# Fitting a minibinder to a Lysobacter DUF3168 protein

The binder covers a surface where the edge of a β-sheet lies beside a helical patch, mixing acidic side chains with exposed tyrosines. This surface belongs to the target, a DUF3168 domain-containing protein from Lysobacter. All structures and effects described here come from a structural model, so they are plausible predictions that no experiment has checked.

Target sequence: MPYQIFQWTGDPLQIPERYWASAQAVPPNGGPLIDTVRFTPFTSCIGILASSGEGEDTQIVGIHLSLMDTNDNWFDNGAVAQVMAVLQNYPDNRWIVGQTTIWEDTPTVSAAYQNLVNQIGEADYLSGDDGIYSGALNQVDELEGRYIAA

Starting binder, 64 residues: VSAVVWEIVRTFPGAENEEEAFRLKRLALRELRRLDEKDPEPGRYKIRVVKKDGKRDVYVLKRV

Predicted complex (target, then binder):
Amino acid sequence: MPYQIFQWTGDPLQIPERYWASAQAVPPNGGPLIDTVRFTPFTSCIGILASSGEGEDTQIVGIHLSLMDTNDNWFDNGAVAQVMAVLQNYPDNRWIVGQTTIWEDTPTVSAAYQNLVNQIGEADYLSGDDGIYSGALNQVDELEGRYIAA
Amino acid sequence: VSAVVWEIVRTFPGAENEEEAFRLKRLALRELRRLDEKDPEPGRYKIRVVKKDGKRDVYVLKRV
Repeated sequence: MPYQIFQWTGDPLQIPERYWASAQAVPPNGGPLIDTVRFTPFTSCIGILASSGEGEDTQIVGIHLSLMDTNDNWFDNGAVAQVMAVLQNYPDNRWIVGQTTIWEDTPTVSAAYQNLVNQIGEADYLSGDDGIYSGALNQVDELEGRYIAA
Repeated sequence: VSAVVWEIVRTFPGAENEEEAFRLKRLALRELRRLDEKDPEPGRYKIRVVKKDGKRDVYVLKRV
């Protein structure tokens, strides 16, 4: 099986490697506000963040990408297509978070990574060290990437 | 309700193609790392890539 990205049905504050999850600014049934997606801790991973909608209807997505899957399949152009399939429903406020120089400098993924960057287009980049990366809506419902060092 | 404000602190303008834009992103990341060393608060800086008039501009921004 090639590198695959799956929808996460668990806690959107603990999105594991090779999963994506969404959250919405205002829950429709009056529950607690879920305005954040957060990845399990990064070392070499990157995350893709984006949003759709406006105001209280704003939804956000986080996609957690590893360099390689558990079967030694490297991130490739097929994985790029899977990322873009998710992002077709989240056209706004795109971010790439994580240690992107690792991806630029790893020969087995660097071409696919550049393809991903080209297809994403306009984006914000937040690059720290190892740690916790997340995306959250600010007070005007705009998506912002966040980073907390380990 | 106040919004988070980002201030441009460096501009790398006018990349003609994707290869040049990628090079500008690497330069911007080097500047971001330099700025982070002077400010121990993580996540204070970001890079923004925008398309403008058929070219790409790359910015380094500081959270104010």

At the outset, the binder's second strand pairs with the target's backbone at Ala123 and Tyr125, while its helix faces the target's helical patch. Each round makes one or more swaps in the parent sequence, meaning the best design so far.

## Round 1: positions 2, 29 and 45

Swapping serine 2 to leucine, leucine 29 to arginine and tyrosine 45 to valine sharply decreases predicted affinity. In the parent sequence, helix residue Leu29 rests against target Thr101, while Ser2 and Tyr45 only graze the target. The variant cannot be placed reliably, leaving the cause unclear, and is dropped.

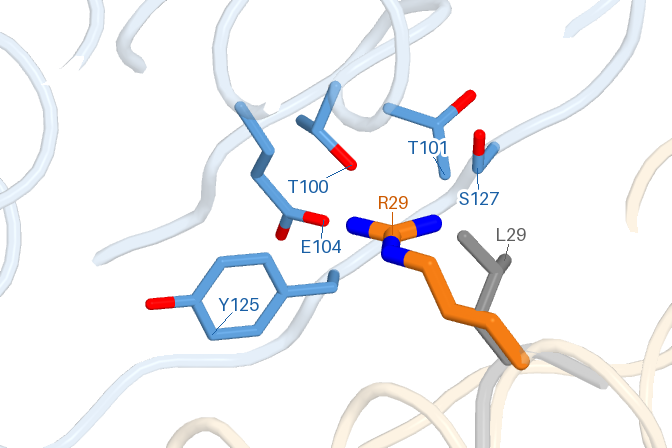
Leucine 29 to arginine, overlaid on the parent's pose near target Thr101, with the old side chain gray, the new one orange and target residues blue. Only one of the repeated predictions is pictured each time, with dashes for its possible hydrogen bonds; some don't hold up in repeat predictions, and the text doesn't count them.

## Round 2: position 43

Changing glycine 43 to asparagine is predicted to stabilize the complex. This loop glycine hardly reaches the target, whereas asparagine lies against target Arg146 and hydrogen-bonds to the backbone of Tyr147. Other contacts rearrange too, but the amide plausibly gives the loop an anchor. Asn43 is carried forward.

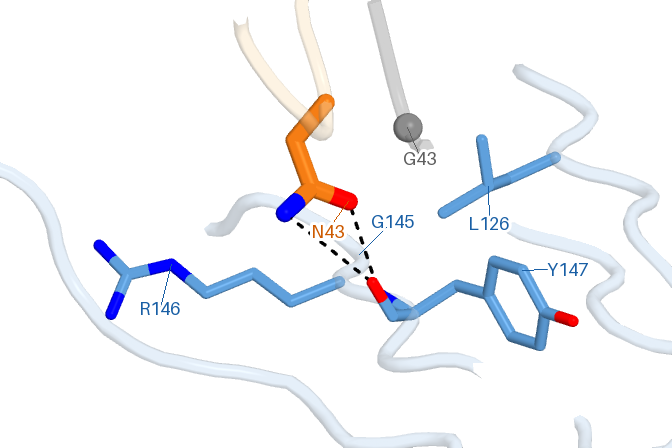
Glycine 43 to asparagine, beside target Arg146 and Tyr147.

## Round 3: positions 22, 26 and 43

Together, phenylalanine 22 to glutamate, arginine 26 to glutamate and asparagine 43 to aspartate are predicted to be very damaging. The parent's Phe22 nestles among target Glu104, Tyr113, Gln114 and Val117, and its Arg26 forms salt bridges with target Glu104 and Asp105. No dependable pose emerges, perhaps because carboxylates suit neither a greasy patch nor an acidic one. None is kept.

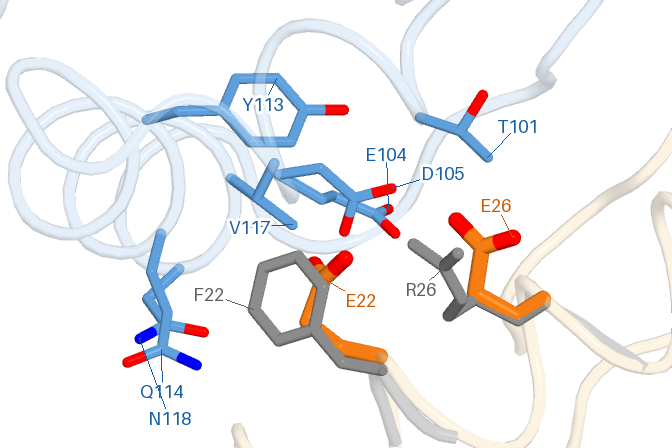
Phenylalanine 22 and arginine 26 to glutamate, overlaid on the parent's pose near target Glu104, Asp105 and Tyr113.

## Round 4: position 29

With leucine 29 to glutamate, predicted affinity decreases steeply. The parent's leucine now sits against target Ser127, and the variant has no clear binding position. Repulsion from nearby target Glu104 is conceivable in this sequence, but no contacts are available to confirm it. Leucine stays.

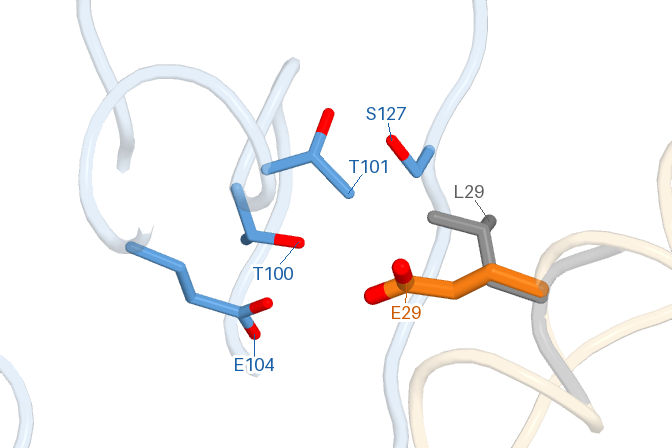
Leucine 29 to glutamate, superimposed on the parent's pose near target Glu104 and Ser127.

## Round 5: positions 22 and 33

Phenylalanine 22 to leucine, paired with arginine 33 to methionine, is predicted to destabilize the complex greatly. The binder's helix gives up an aromatic ring, along with an arginine that bonds to target Asp129 and the Gly128 backbone. Either loss could matter, and the variant's placement is too uncertain to say. Both swaps are discarded.

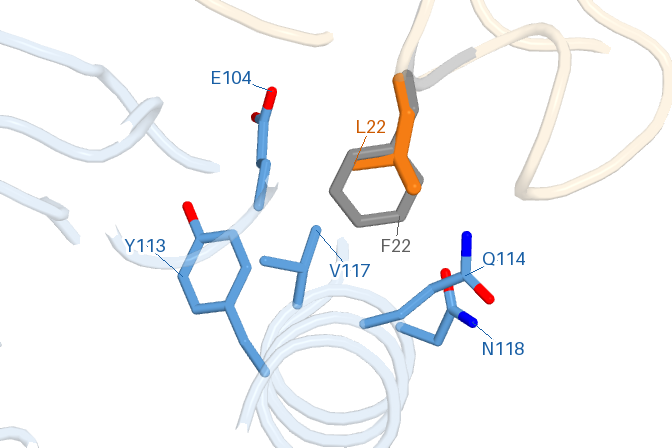
Phenylalanine 22 to leucine, overlaid on the parent's pose near target Tyr113 and Val117.

## Round 6: positions 26 and 33

Swapping both arginine 26 and arginine 33 to glutamate is predicted to be very harmful. Their salt bridges disappear, and binder Glu26 brings its negative charge close to target Glu104. Attraction has probably turned into repulsion, so the arginines remain.

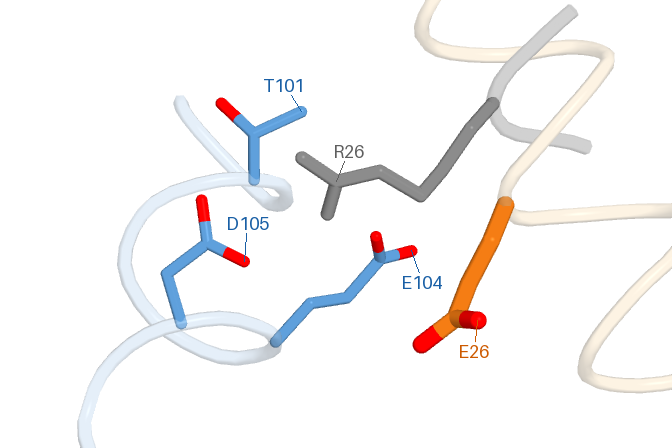
Arginine 26 to glutamate, facing target Glu104 and Asp105.

## Round 7: positions 26, 33 and 46

Arginine 26 to lysine, arginine 33 to glutamine and lysine 46 to tyrosine bring a large decrease in predicted affinity. On the pairing strand, the parent's Lys46 lies against target Trp95 and forms a salt bridge with Asp124. Neither tyrosine nor glutamine can replace a positive charge, which may explain why no convincing pose appears. The parent sequence stands.

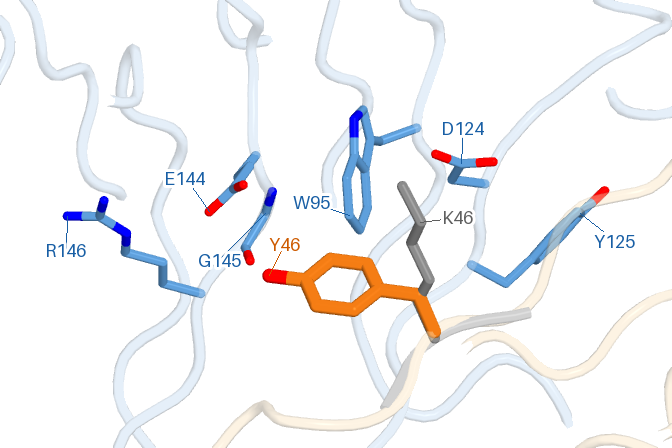
Lysine 46 to tyrosine, superimposed on the parent's pose near target Trp95 and Asp124.

## Round 8: positions 26 and 47

Changing arginine 26 and isoleucine 47 to leucine is predicted to be highly damaging. Binder Leu47 preserves the backbone hydrogen bond and packing with target Tyr125. Binder Leu26 still touches target Glu104 but cannot form salt bridges, making it the likelier cause. Neither is adopted.

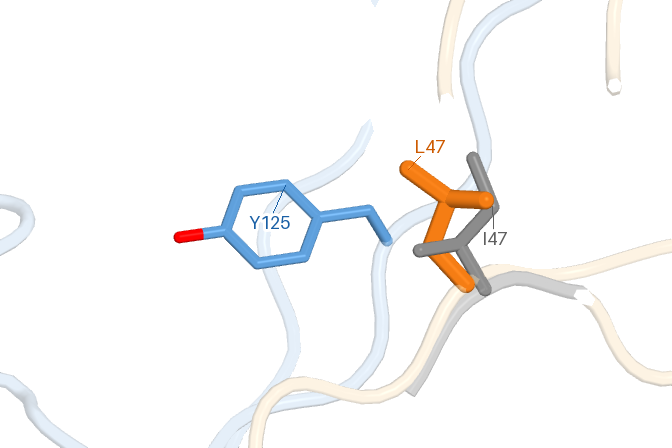
Isoleucine 47 to leucine, beside target Tyr125.

## Round 9: positions 3 and 25

With alanine 3 to leucine and lysine 25 to leucine, predicted affinity increases. Binder Leu3 makes no lasting contact. On the helix, Leu25 gives up lysine's hydrogen bond to target Tyr125 but still leans on that residue, whose ring may prefer a nonpolar neighbor. Binder Arg56 also gains a hydrogen bond to the target's Asn118 backbone. Both swaps are kept, though their contributions cannot be separated.

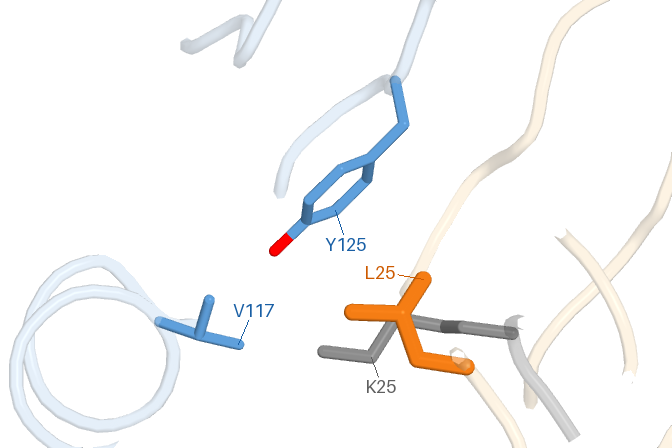
Lysine 25 to leucine, near target Val117 and Tyr125.

## Round 10: position 29

Leucine 29 to glutamate, tried in the new parent sequence, is predicted to be tolerated, with no clear gain. The glutamate hydrogen-bonds to target Thr100 and contacts Thr101, but sits near acidic Glu104, and binder Arg33 loses its bonds. These effects may cancel, and leucine stays. The contacts do not explain the contrast with round 4.

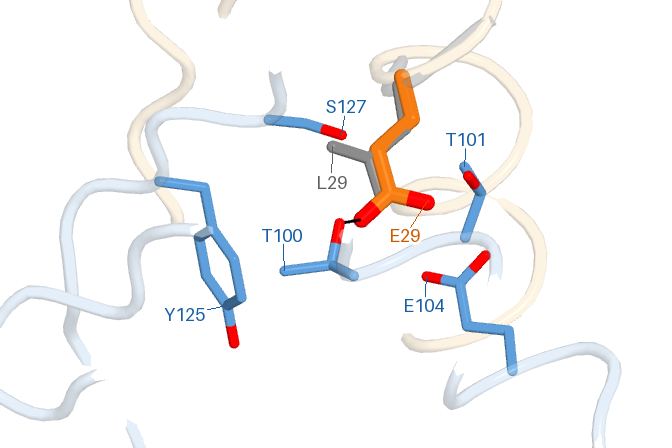
Leucine 29 to glutamate, among target Thr100, Thr101 and Glu104.

## Round 11: positions 25 and 51

Leucine 25 to tryptophan plus lysine 51 to arginine is predicted to destabilize the complex severely. In the parent sequence these positions meet target Tyr125 and Glu122, respectively. The bulky indole may crowd the space beside Tyr125, though without a trustworthy pose that is conjecture. The pair is set aside.

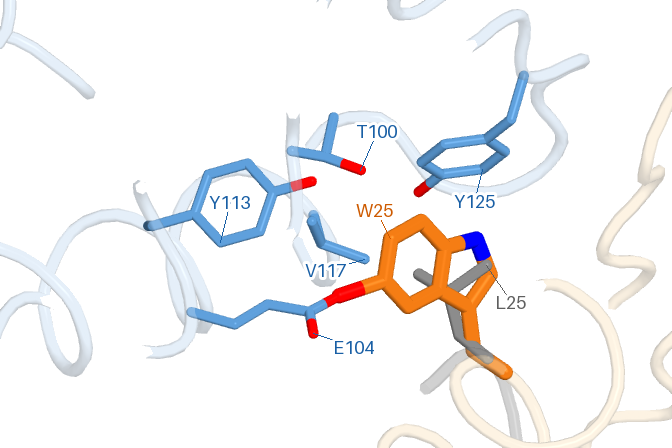
Leucine 25 to tryptophan, near target Tyr113, Val117 and Tyr125.

## Round 12: position 51

Alone, lysine 51 to arginine is predicted to be harmless, leaving affinity about level. Either residue contacts target Glu122 and makes a backbone hydrogen bond with it, which needs no particular side chain. This points to tryptophan as the trouble in round 11. The parent sequence retains lysine.

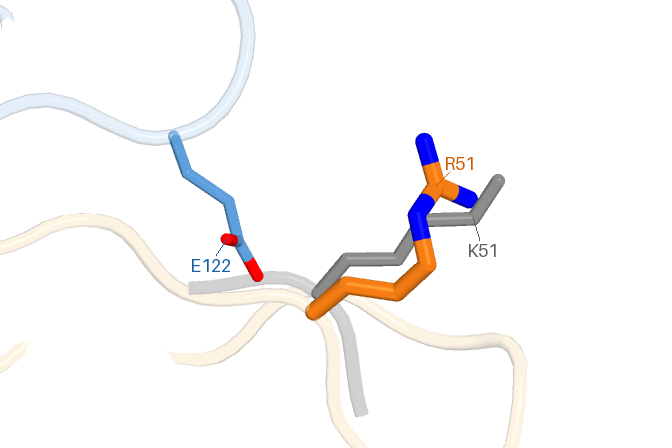
Lysine 51 to arginine, beside target Glu122.

## Round 13: positions 18, 29 and 50

Glutamate 18 to proline, leucine 29 to glutamate and valine 50 to lysine are jointly predicted to be advantageous. Binder Pro18 stays against target Asn118 without glutamate's hydrogen bond, while binder Arg56 gains one to that residue. Binder Glu29 repeats its round 10 contacts, and Lys50 only brushes target Glu122. Since Glu29 alone is neutral in this parent, the gain seems to need another swap, perhaps proline steadying the start of the helix. All three carry forward.

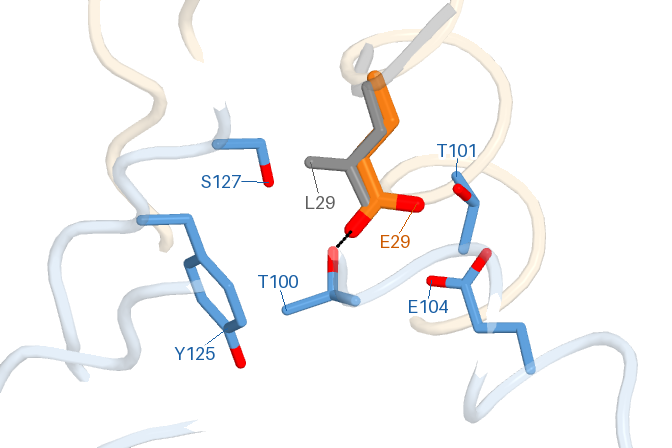
Leucine 29 to glutamate, near target Thr100, Thr101 and Ser127.

## Round 14: positions 32 and 56

After leucine 32 to glutamine and arginine 56 to threonine, predicted affinity decreases greatly. The parent's Leu32 scarcely meets the target, but Arg56 reaches from the third strand to hydrogen-bond with target Asn118. Threonine is probably too short for that, although the variant gives no reliable pose to inspect. Both are dropped.

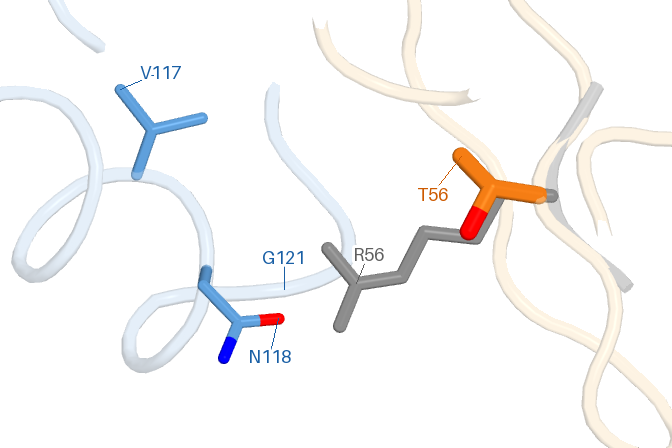
Arginine 56 to threonine, overlaid on the parent's pose near target Asn118.

## Round 15: position 43

Asparagine 43 to phenylalanine is predicted to be harmful. The ring settles against target Tyr147 but cannot hydrogen-bond to its backbone. As round 2 suggests, this loop seems to benefit from a polar anchor, and Asn43 stays.

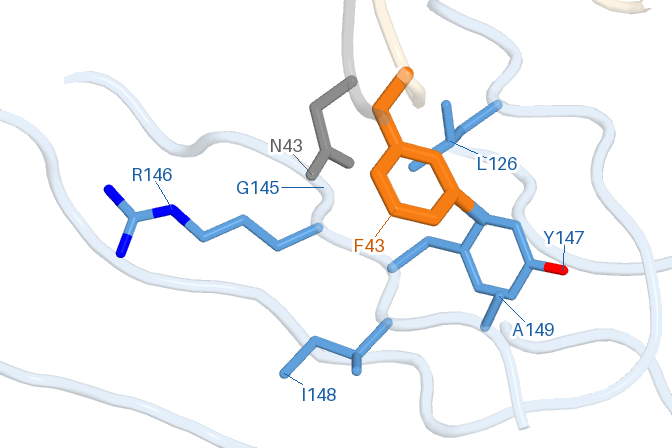
Asparagine 43 to phenylalanine, beside target Arg146 and Tyr147.

## Round 16: positions 22 and 47

Swapping phenylalanine 22 to tryptophan and isoleucine 47 to arginine is predicted to be helpful. Binder Trp22 covers the same target residues with a larger ring system. Binder Arg47 keeps the strand pairing and adds hydrogen bonds to target Thr100 and Ser127, while taking over the Glu104 salt bridge from binder Arg26.

Meanwhile, binder Glu29 moves its hydrogen bond to target Ser127 and no longer crowds the charge of Glu104. Fuller packing and better charge pairing may both contribute, and both swaps enter the parent sequence.

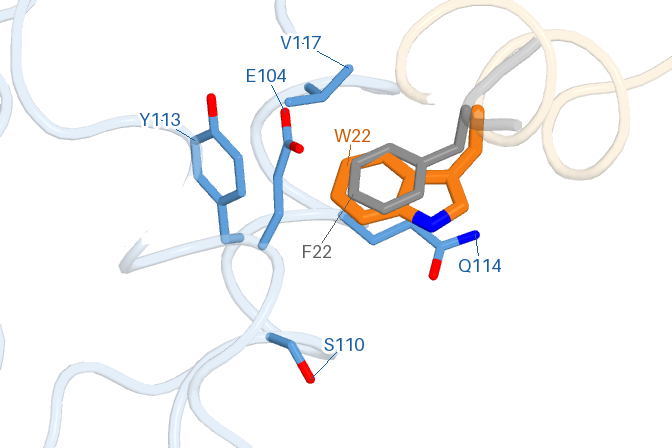
Phenylalanine 22 to tryptophan, among target Glu104, Tyr113, Gln114 and Val117.

## Round 17: positions 33 and 49

Arginine 33 to leucine with valine 49 to arginine is predicted to be severely damaging. Binder Arg33 is by now peripheral, whereas Val49 pairs with the target's Ala123 backbone and presses against Tyr125. A long, charged side chain may fit poorly there, but the variant's position is unresolved. Neither swap survives.

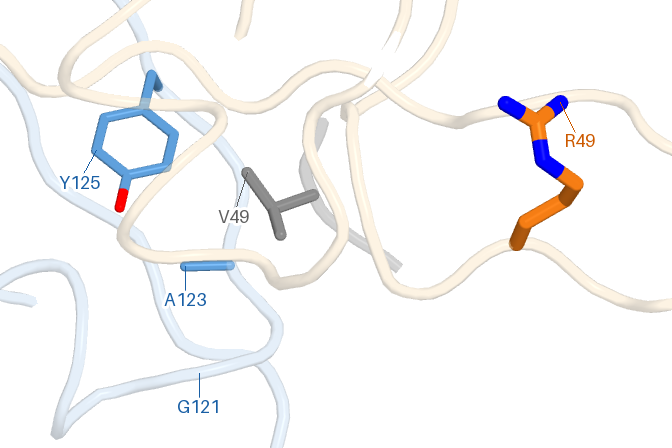
Valine 49 to arginine, superimposed on the parent's pose near target Ala123 and Tyr125.

## Round 18: positions 22 and 29

Returning tryptophan 22 to phenylalanine and glutamate 29 to leucine strongly decreases predicted affinity. The binder shifts, its smaller ring loses target Val117, and its leucine cannot hydrogen-bond to target Ser127. Residues that serve earlier designs apparently fit less well alongside later swaps such as Arg47. The parent sequence is unchanged.

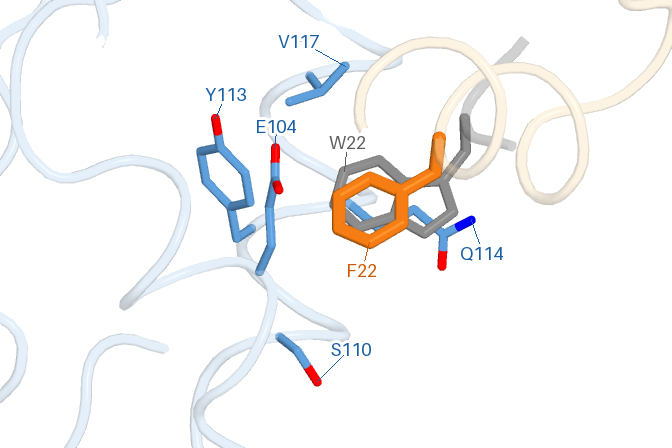
Tryptophan 22 to phenylalanine, near target Tyr113 and Val117.

## Round 19: positions 26 and 49

Changing arginine 26 and valine 49 to alanine is predicted to destabilize the complex considerably. Binder Ala26 loses the salt bridge to target Asp105. Binder Ala49 keeps its backbone pairing but no longer reaches target Tyr125. Either loss could be responsible, and both swaps are rejected.

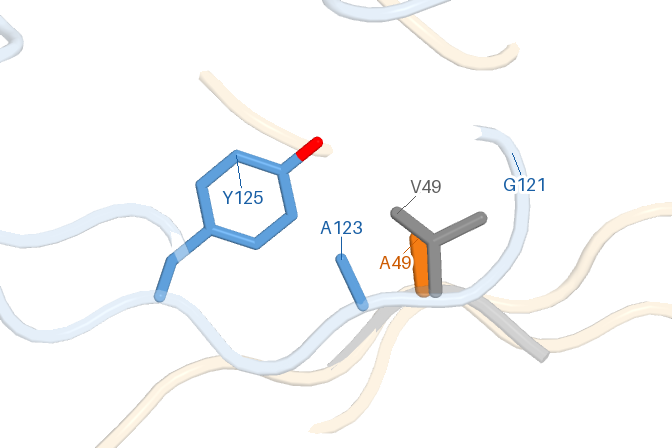
Valine 49 to alanine, beside target Ala123 and Tyr125.

## What this target wants from a binder

The best design comes from round 16, with predicted affinity far above the start. It carries Leu3, Pro18, Trp22, Leu25, Glu29, Asn43, Arg47 and Lys50.

Final sequence: VSLVVWEIVRTFPGAENPEEAWRLLRLAERELRRLDEKDPEPNRYKRRVKKKDGKRDVYVLKRV

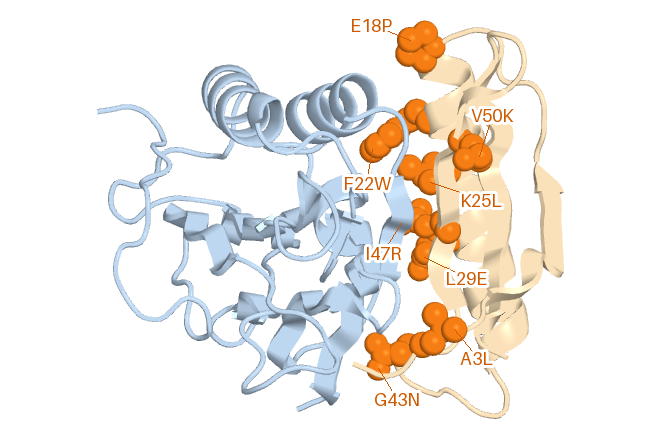
The final complex, with the target pale blue, the binder pale orange and side chains that differ from the start as orange spheres.

The predictions favor a binder strand paired with target Ala123 and Tyr125, with medium-sized nonpolar residues, Leu25 and Val49, against the tyrosine. They also favor a large aromatic at binder position 22, beside target Tyr113 and Val117.

Around this core, the preferred designs meet acids with positive charges: binder Arg26 with target Asp105, Arg47 with Glu104, and Lys46 and Arg48 with Asp124. Binder Glu29, Asn43 and Arg56 supply hydrogen bonds to target Ser127, Tyr147 and Asn118, respectively.

The predictions argue against replacing binder Arg26, shrinking position 22, or placing tryptophan at 25, phenylalanine at 43, or arginine or alanine at 49. Most of these lessons rest on combined swaps, and context matters: glutamate at 29 is predicted to be very damaging in one parent sequence and harmless in another.